The target is p53 and DNA damage-regulated protein 1 from Mortierellaceae, a family of fungi, and the sequence used here may cover just one domain. The site is mostly helical, with contributions from strands and loops, and it mixes acidic and hydrophobic side chains. The binder is a nanobody, numbered sequentially along its chain.

Target sequence: MELVSNLQKRELVAEDILTNKELIVDYDRRRNSNREALSKLKKELSQEKKVWVNLGDMFIKMPKENVEKMIKKDQTTLDEEIADIRETMKQKVVELEQLEGGDGSKSRAFQLKGMK

Starting nanobody: QVQLVESGGGLVQAGDSLRLSCAASGRDSNLRFTGWFRQALGKEREFVAVIRLKNDKTYYTDSVKGRFTISRDNAKNTVYLQMNSLKPEDTAVYYCARLRYPPPPFGSYSGPNAYWGQGTQVTVSS

Backbone model:
């Protein structure tokens, strides 16, 4: 039971790939929410100079320009993180292929390769 | 599992400097960020500074920009917060965190995808 098998290594790498896929989905949901917030600031709140922001258990009125800047900065961070996760996933798929030795055409690496 | 231990807090006067340390043990490759949050009495925990573990890219909340510097020592698995020009409004419990997601621009960061230290008190008197 203390021996780490090739199968155990393959399961850990496959789990990492699936976890990274979930991270991309979560990050993309946050990007979409941010895009909707920016649209609202431009349309429904176009005449406002300050807007209410929920900080958890309180609301604070902040300059709209500052809120837009913070959301745009978050969008840049999310774009960079998604790109990095995708590159990491590609490297882990290659690692999984090497651990699988190329046999078993229905391997997890093969199934995961089509995910882009 | 990841464990985090903060140190370096204390009582100082406005204008002074402090350096906080956060030593980590354990690893989780999906923890992409580490950094500092703070919670003043009666307020929500807020983002202070975060460093991205792969490339050391840093992010700061606006109120500390230019005064605080986050850095790390990979050999010691330790993250530091150098706090200069401290103000009474910097008074809070400072928490070290390891995170899977970047901190949101608003609201508090909580949930199952983060590991937190116990906190260290920083008090800045005028």
């Amino acid at each position: 039971m203390e021996l780490v098998s090739n199968l155990q290594k393959r399961e850990l790498v496959a789990e990492d790939i699936l976890t990274n896929k979930e991270l991309i989905v979560d990050y993309d949901r946050r990007r979409n929410s941010n895009r909707e917030a920016l649209s609202k600031l431009k349309k429904e709140l176009s005449q406002e100079k300050k807007v209410w922001v929920n900080l958890g258990d309180m609301f604070i009125k902040m300059p709209k320009e500052n809120v837009e800047k913070m959301i745009k900065k978050d969008q840049t961070t999310l774009d960079e993180e998604i790109a990095d996760i995708r590159e990491t996933m590609k490297q882990k798929v290659v690692e999984l292929e090497q651990l699988e030795g190329g046999d078993g055409s229905k391997s997890r690496a093969f199934q995961l390769k089509g995910m882009k | 599992q990841v464990q985090l231990v903060e140190s370096g807090g204390g009582l100082v006067q406005a204008g002074d400097s402090l350096r906080l340390s956060c030593a980590a043990s354990g690893r989780d490759s999906n923890l992409r960020f580490t950094g500092w949050f703070r919670q003043a009495l009666g307020k929500e925990r807020e983002f202070v500074a975060v460093i991205r573990l792969k490339n050391d890219k840093t992010y700061y909340t606006d109120s500390v920009k230019g005064r605080f510097t986050i850095s790390r020592d990979n050999a010691k698995n330790t993250v530091y917060l150098q706090m200069n020009s401290l103000k009474p409004e910097d008074t809070a419990v400072y928490y070290c965190a390891r995170l899977r997601y970047p901190p949101p621009p608003f609201g508090s960061y909580s949930g199952p995808n983060a590991y937190w230290g116990q906190g260290t008190q920083v008090t800045v008197s005028s």

Every structure and outcome here is a prediction, and none comes from a binding measurement. Each trial makes a mutation in the parent sequence, meaning the best design so far, and is compared with that parent.

## Trial 1: N30→I

N30→I, in the nanobody's CDR1, comes out behind in the prediction. The asparagine rests against target T19, whereas the isoleucine variant cannot be placed on the target reliably. With no contacts to compare, the cause is uncertain, though a branched, nonpolar residue may suit this loop poorly. N30 stays.

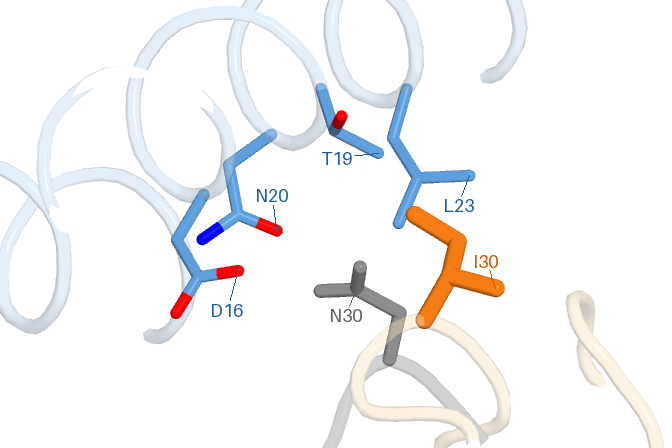
N30→I near target D16, T19, N20 and L23, with the old side chain in gray, the new one in orange and target residues in blue. Each close-up shows one of several predicted models, with close polar atoms joined by dashes; the text follows the consensus of the predictions, so the two can differ.

## Trial 2: Y59→Q

Y59→Q, in CDR2, leaves the modelled interaction about level. The tyrosine lies against target T77, while glutamine only grazes target K73. The ring's contact seems dispensable at this stage, but the swap brings no gain, so the parent sequence keeps Y59.

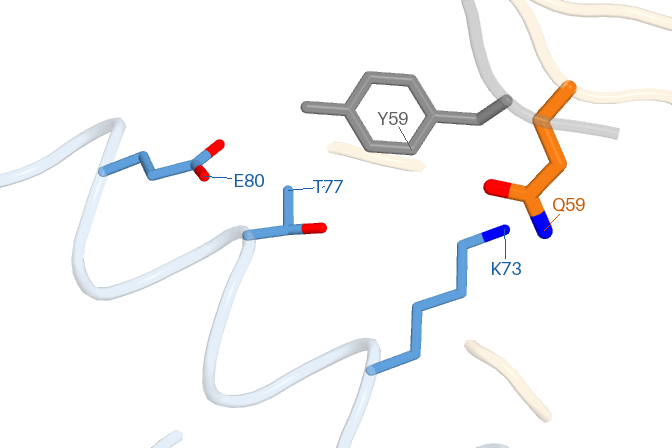
Y59→Q beside target K73, T77 and E80.

## Trial 3: T34→M

With T34→M in CDR1, the modelled interface improves. Neither residue makes steady contact with the target, but their surroundings shift. Binder R32 gains a hydrogen bond to target Y27, and binder P102 settles against target E81 as binder R52 loses its packing there. Methionine may act indirectly, by adjusting how the loops sit. M34 is carried forward.

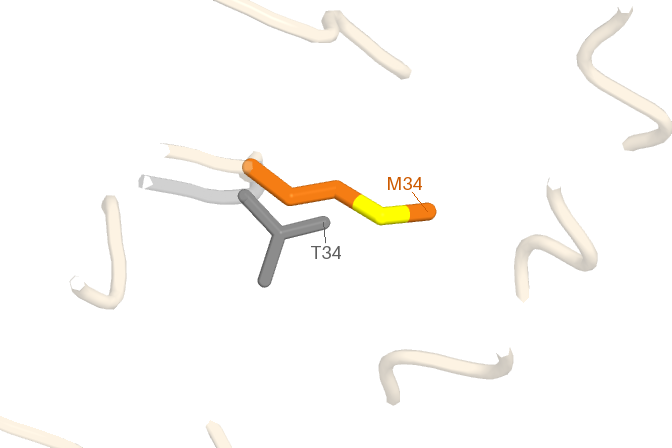
T34→M, with no target residue near enough to draw.

## Trial 4: F106→I

F106→I, in CDR3, is expected to hurt. Phenylalanine fills a hydrophobic patch made of target V53, L55, M62, V67, M70 and I71. Isoleucine reaches only V53, V67 and M70, and binder R32 loses its hydrogen bond to target Y27. Both side chains are greasy, so the ring's size and shape probably make the difference. F106 is retained.

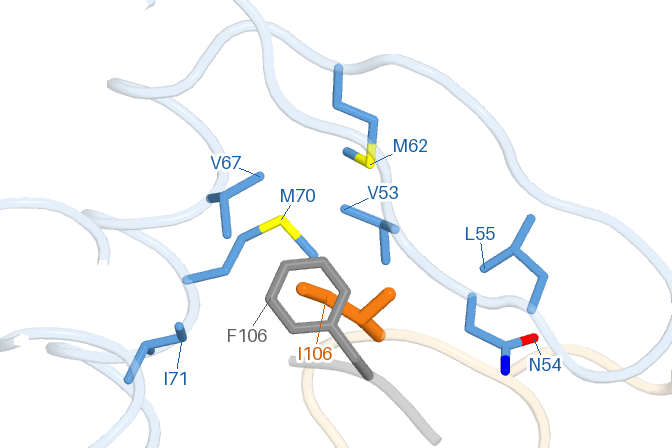
F106→I among target V53, L55, M62, V67, M70 and I71.

## Trial 5: N30→T

N30→T underperforms in silico. Like asparagine in the current parent, threonine only brushes target T19 and L23. The losses lie elsewhere: binder R32 and P102 lose contact with target Y27, and binder K54 loses its salt bridge to target D84. Threonine and isoleucine both branch close to the backbone, which may disturb a CDR1 shape that asparagine allows. N30 remains.

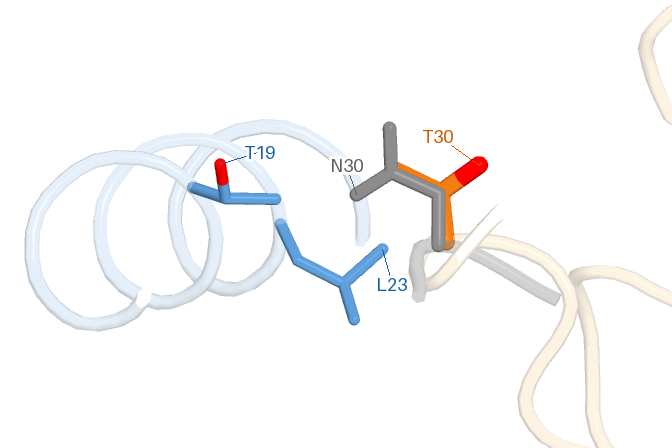
N30→T next to target T19 and L23.

## Trial 6: P102→D

P102→D, in CDR3, comes out far behind in the prediction. Proline nestles against target Y27, T77 and E81, and its backbone hydrogen-bonds to target R30. The aspartate variant yields no dependable model of the complex. Plausibly it both loosens the loop and pushes a negative charge toward target E81. The parent sequence is unchanged.

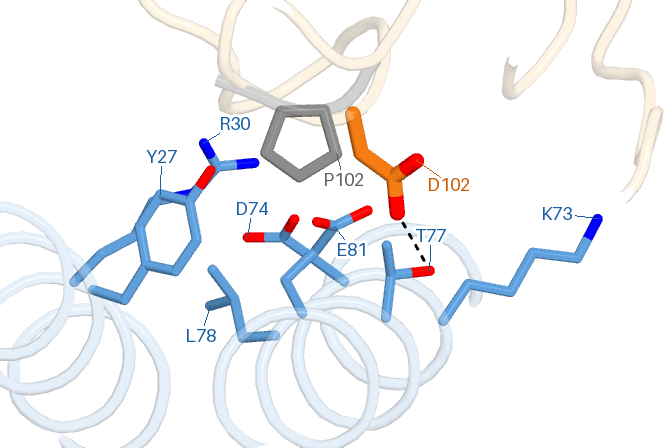
P102→D amid target Y27, R30, T77, L78 and E81.

## Trial 7: P105→I

The modelled interaction gets weaker with P105→I, also in CDR3. Isoleucine keeps proline's contacts with target M70 and D74 and adds I71. However, binder R32 loses its hold on target L23 and Y27. The extra local contact may not repay the loss of proline's backbone restraint, and P105 stays.

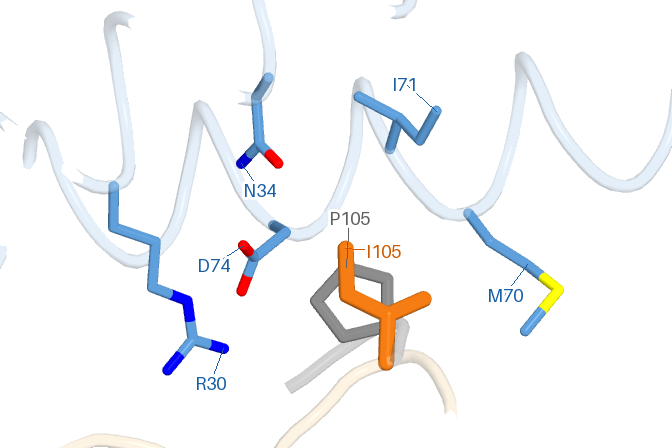
P105→I near target M70, I71 and D74.

## Trial 8: P103→Y

P103→Y falls behind the parent sequence in the prediction. This CDR3 proline only skims target R30 and D74, whereas tyrosine leans on target M70 and D74 and makes a backbone hydrogen bond to R30. Meanwhile, binder R32 and P102 lose contact with target Y27, and binder K54 loses its hydrogen bond to target T88. A better local fit apparently unsettles the wider interface, so P103 is kept.

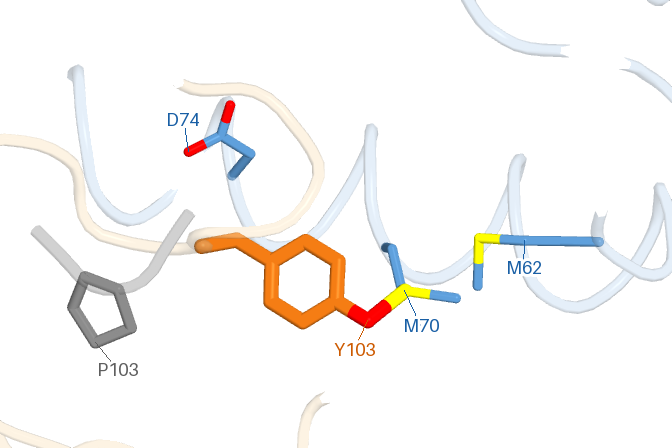
P103→Y beside target M62, M70 and D74.

## Trial 9: R52→K

Under R52→K, in CDR2, the modelled interface deteriorates. Both residues form salt bridges with target E81 and D84, and the packing merely moves from D84 to E81. These contacts do little to explain the result, although arginine's broad, flat tip may bridge the acids better. R52 remains.

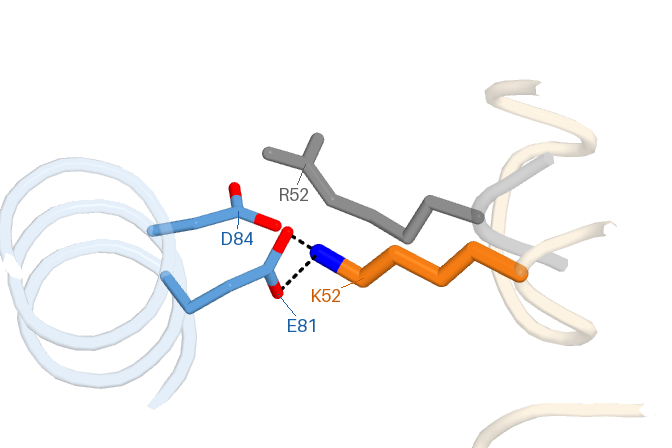
R52→K facing target E81 and D84.

## Trial 10: K54→R

K54→R, also in CDR2, outperforms the parent sequence in silico. Lysine and arginine each form a salt bridge with target D84, and each touches and hydrogen-bonds to target T88. Since the partners are the same, the gain may come from geometry, with arginine offering more ways to donate hydrogen bonds. R54 joins M34 in the parent.

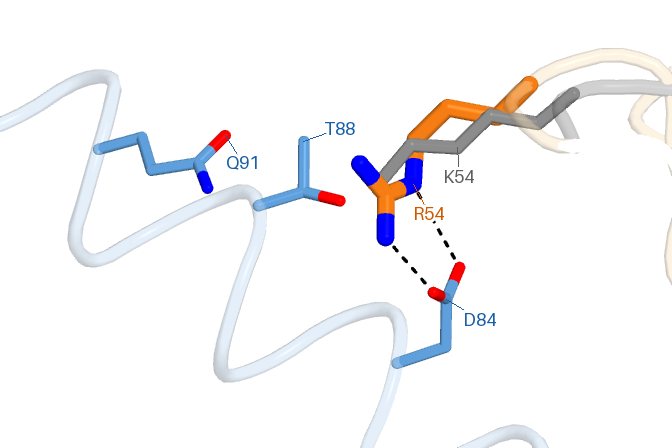
K54→R alongside target D84, T88 and Q91.

## Trial 11: N113→F

N113→F, in CDR3, makes no clear difference to the prediction. Neither side chain engages the target consistently. Elsewhere, binder Y59 and the backbone of binder Y60 gain hydrogen bonds to target E80 and K73 respectively, while binder P102 slips off target E81. These shifts may cancel out, and the mutation is not adopted.

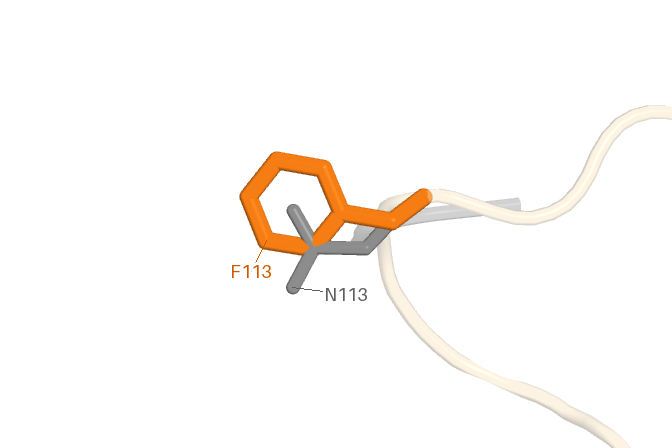
N113→F, with no target residue within drawing range.

## Trial 12: Y101→L

Y101→L, in CDR3, is expected to help. Tyrosine touches target D26 and Y27 and hydrogen-bonds to D26, while leucine keeps only the Y27 contact. Binder Y109 gains a hydrogen bond to target R30 and framework residue E44 meets target L55, though binder N55 loses a hydrogen bond to target D84. The smaller side chain may let the nanobody seat better overall. L101 enters the parent sequence.

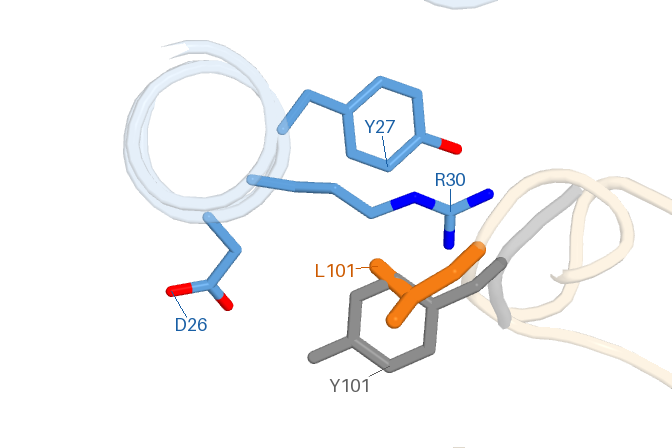
Y101→L near target D26, Y27 and R30.

## Trial 13: P105→N

With P105→N, the modelled interaction gets much weaker. Asparagine gives up proline's contact with target M70 and only grazes D74. Binder S29, R32 and E44 also lose contacts with target D16, Y27 and L55 respectively. Together with the milder setback from isoleucine, this suggests that both rigidity and a nonpolar surface count here. P105 is retained.

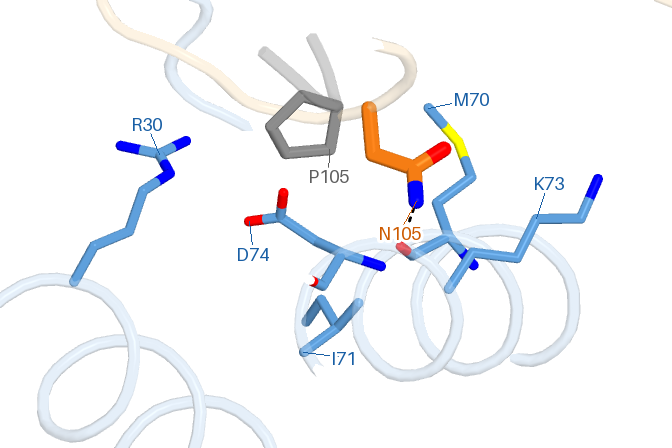
P105→N close to target M70, I71 and D74.

## Trial 14: R32→K

R32→K, in CDR1, underperforms by a wide margin in silico. Arginine lies against target L23 and I85, hydrogen-bonds to Y27 and forms salt bridges with E81 and D84. Lysine keeps L23 and finds target N20, but loses the rest. Positive charge alone seems insufficient, probably because spanning these partners takes arginine's reach and forked tip. R32 stays.

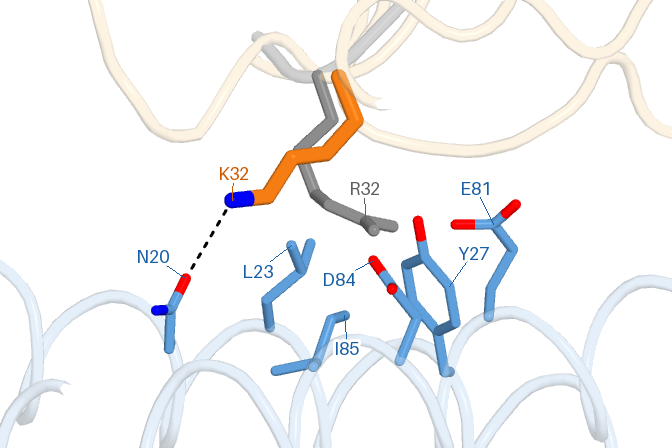
R32→K among target N20, L23, Y27, E81, D84 and I85.

## Trial 15: S29→G

The prediction holds roughly steady for S29→G, in CDR1. Serine hydrogen-bonds to target D16, and glycine makes no lasting contact. That bond therefore seems to contribute little, perhaps because water can readily replace it. With nothing gained, S29 is kept.

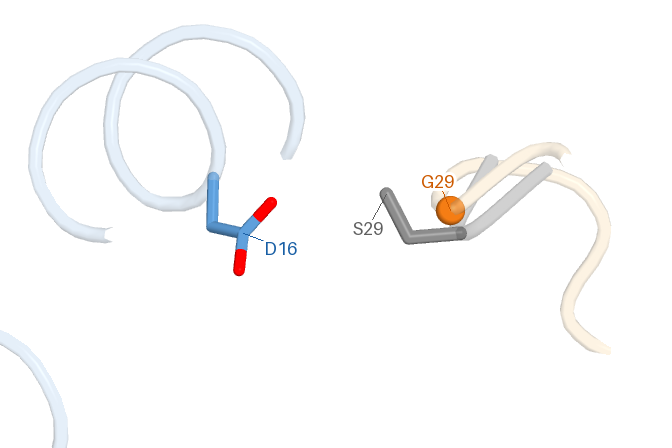
S29→G next to target D16.

## Trial 16: R100→L

R100→L, in CDR3, is expected to hurt badly. Arginine rests on target L23, forms a salt bridge with D26 and hydrogen-bonds through its backbone to Y27. The leucine variant has no trustworthy placement on the target. Leucine could offer nonpolar contact but cannot pair with an acid, so the lost charge is a likely cause. R100 remains.

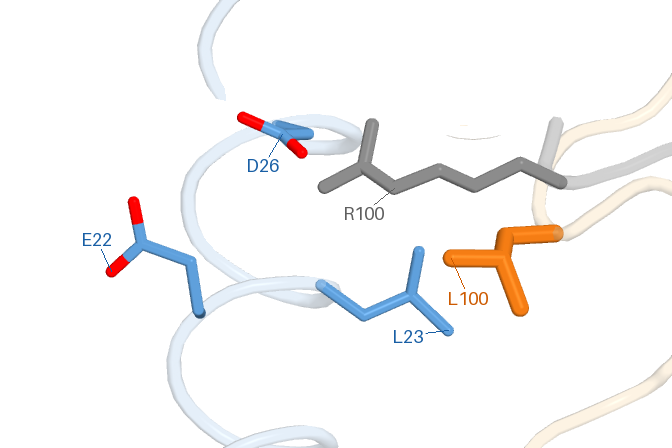
R100→L beside target E22, L23 and D26.

## The resulting design

The best design overall carries T34→M/K54→R/Y101→L. It comes out far ahead of the starting nanobody in the prediction, and its interface is modelled with confidence.

Final sequence: QVQLVESGGGLVQAGDSLRLSCAASGRDSNLRFMGWFRQALGKEREFVAVIRLRNDKTYYTDSVKGRFTISRDNAKNTVYLQMNSLKPEDTAVYYCARLRLPPPPFGSYSGPNAYWGQGTQVTVSS

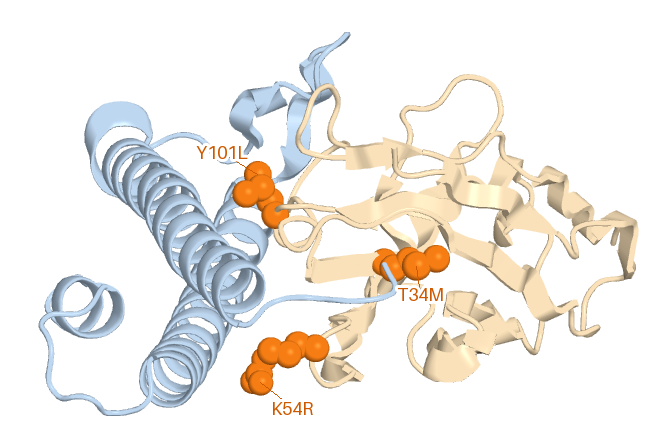
The whole final complex, with the target in pale blue, the binder in pale orange and side chains that differ from the start as orange spheres.

## What this target wants

The predictions favor arginine against the target's acids. Binder R32 and R52 engage target E81 and D84, binder R54 meets target D84 and T88, and binder R100 pairs with target D26. Lysine fares worse than arginine at binder positions 32, 52 and 54, even where it keeps the salt bridges.

In CDR3, they favor a large aromatic residue at 106 for the hydrophobic patch around target V53, L55 and M70, supported by prolines at 102, 103 and 105. Leucine is preferred over tyrosine at 101, against target Y27. In CDR1, asparagine at 30 and methionine at 34 seem to help indirectly, while binder positions 29, 59 and 113 tolerate the substitutions tried.

The changes to avoid are removing those arginines or prolines, shrinking F106, and putting isoleucine or threonine at binder position 30. Extra contacts at a mutated residue are not enough in these models, especially when they come at the cost of the hydrogen bond between binder R32 and target Y27.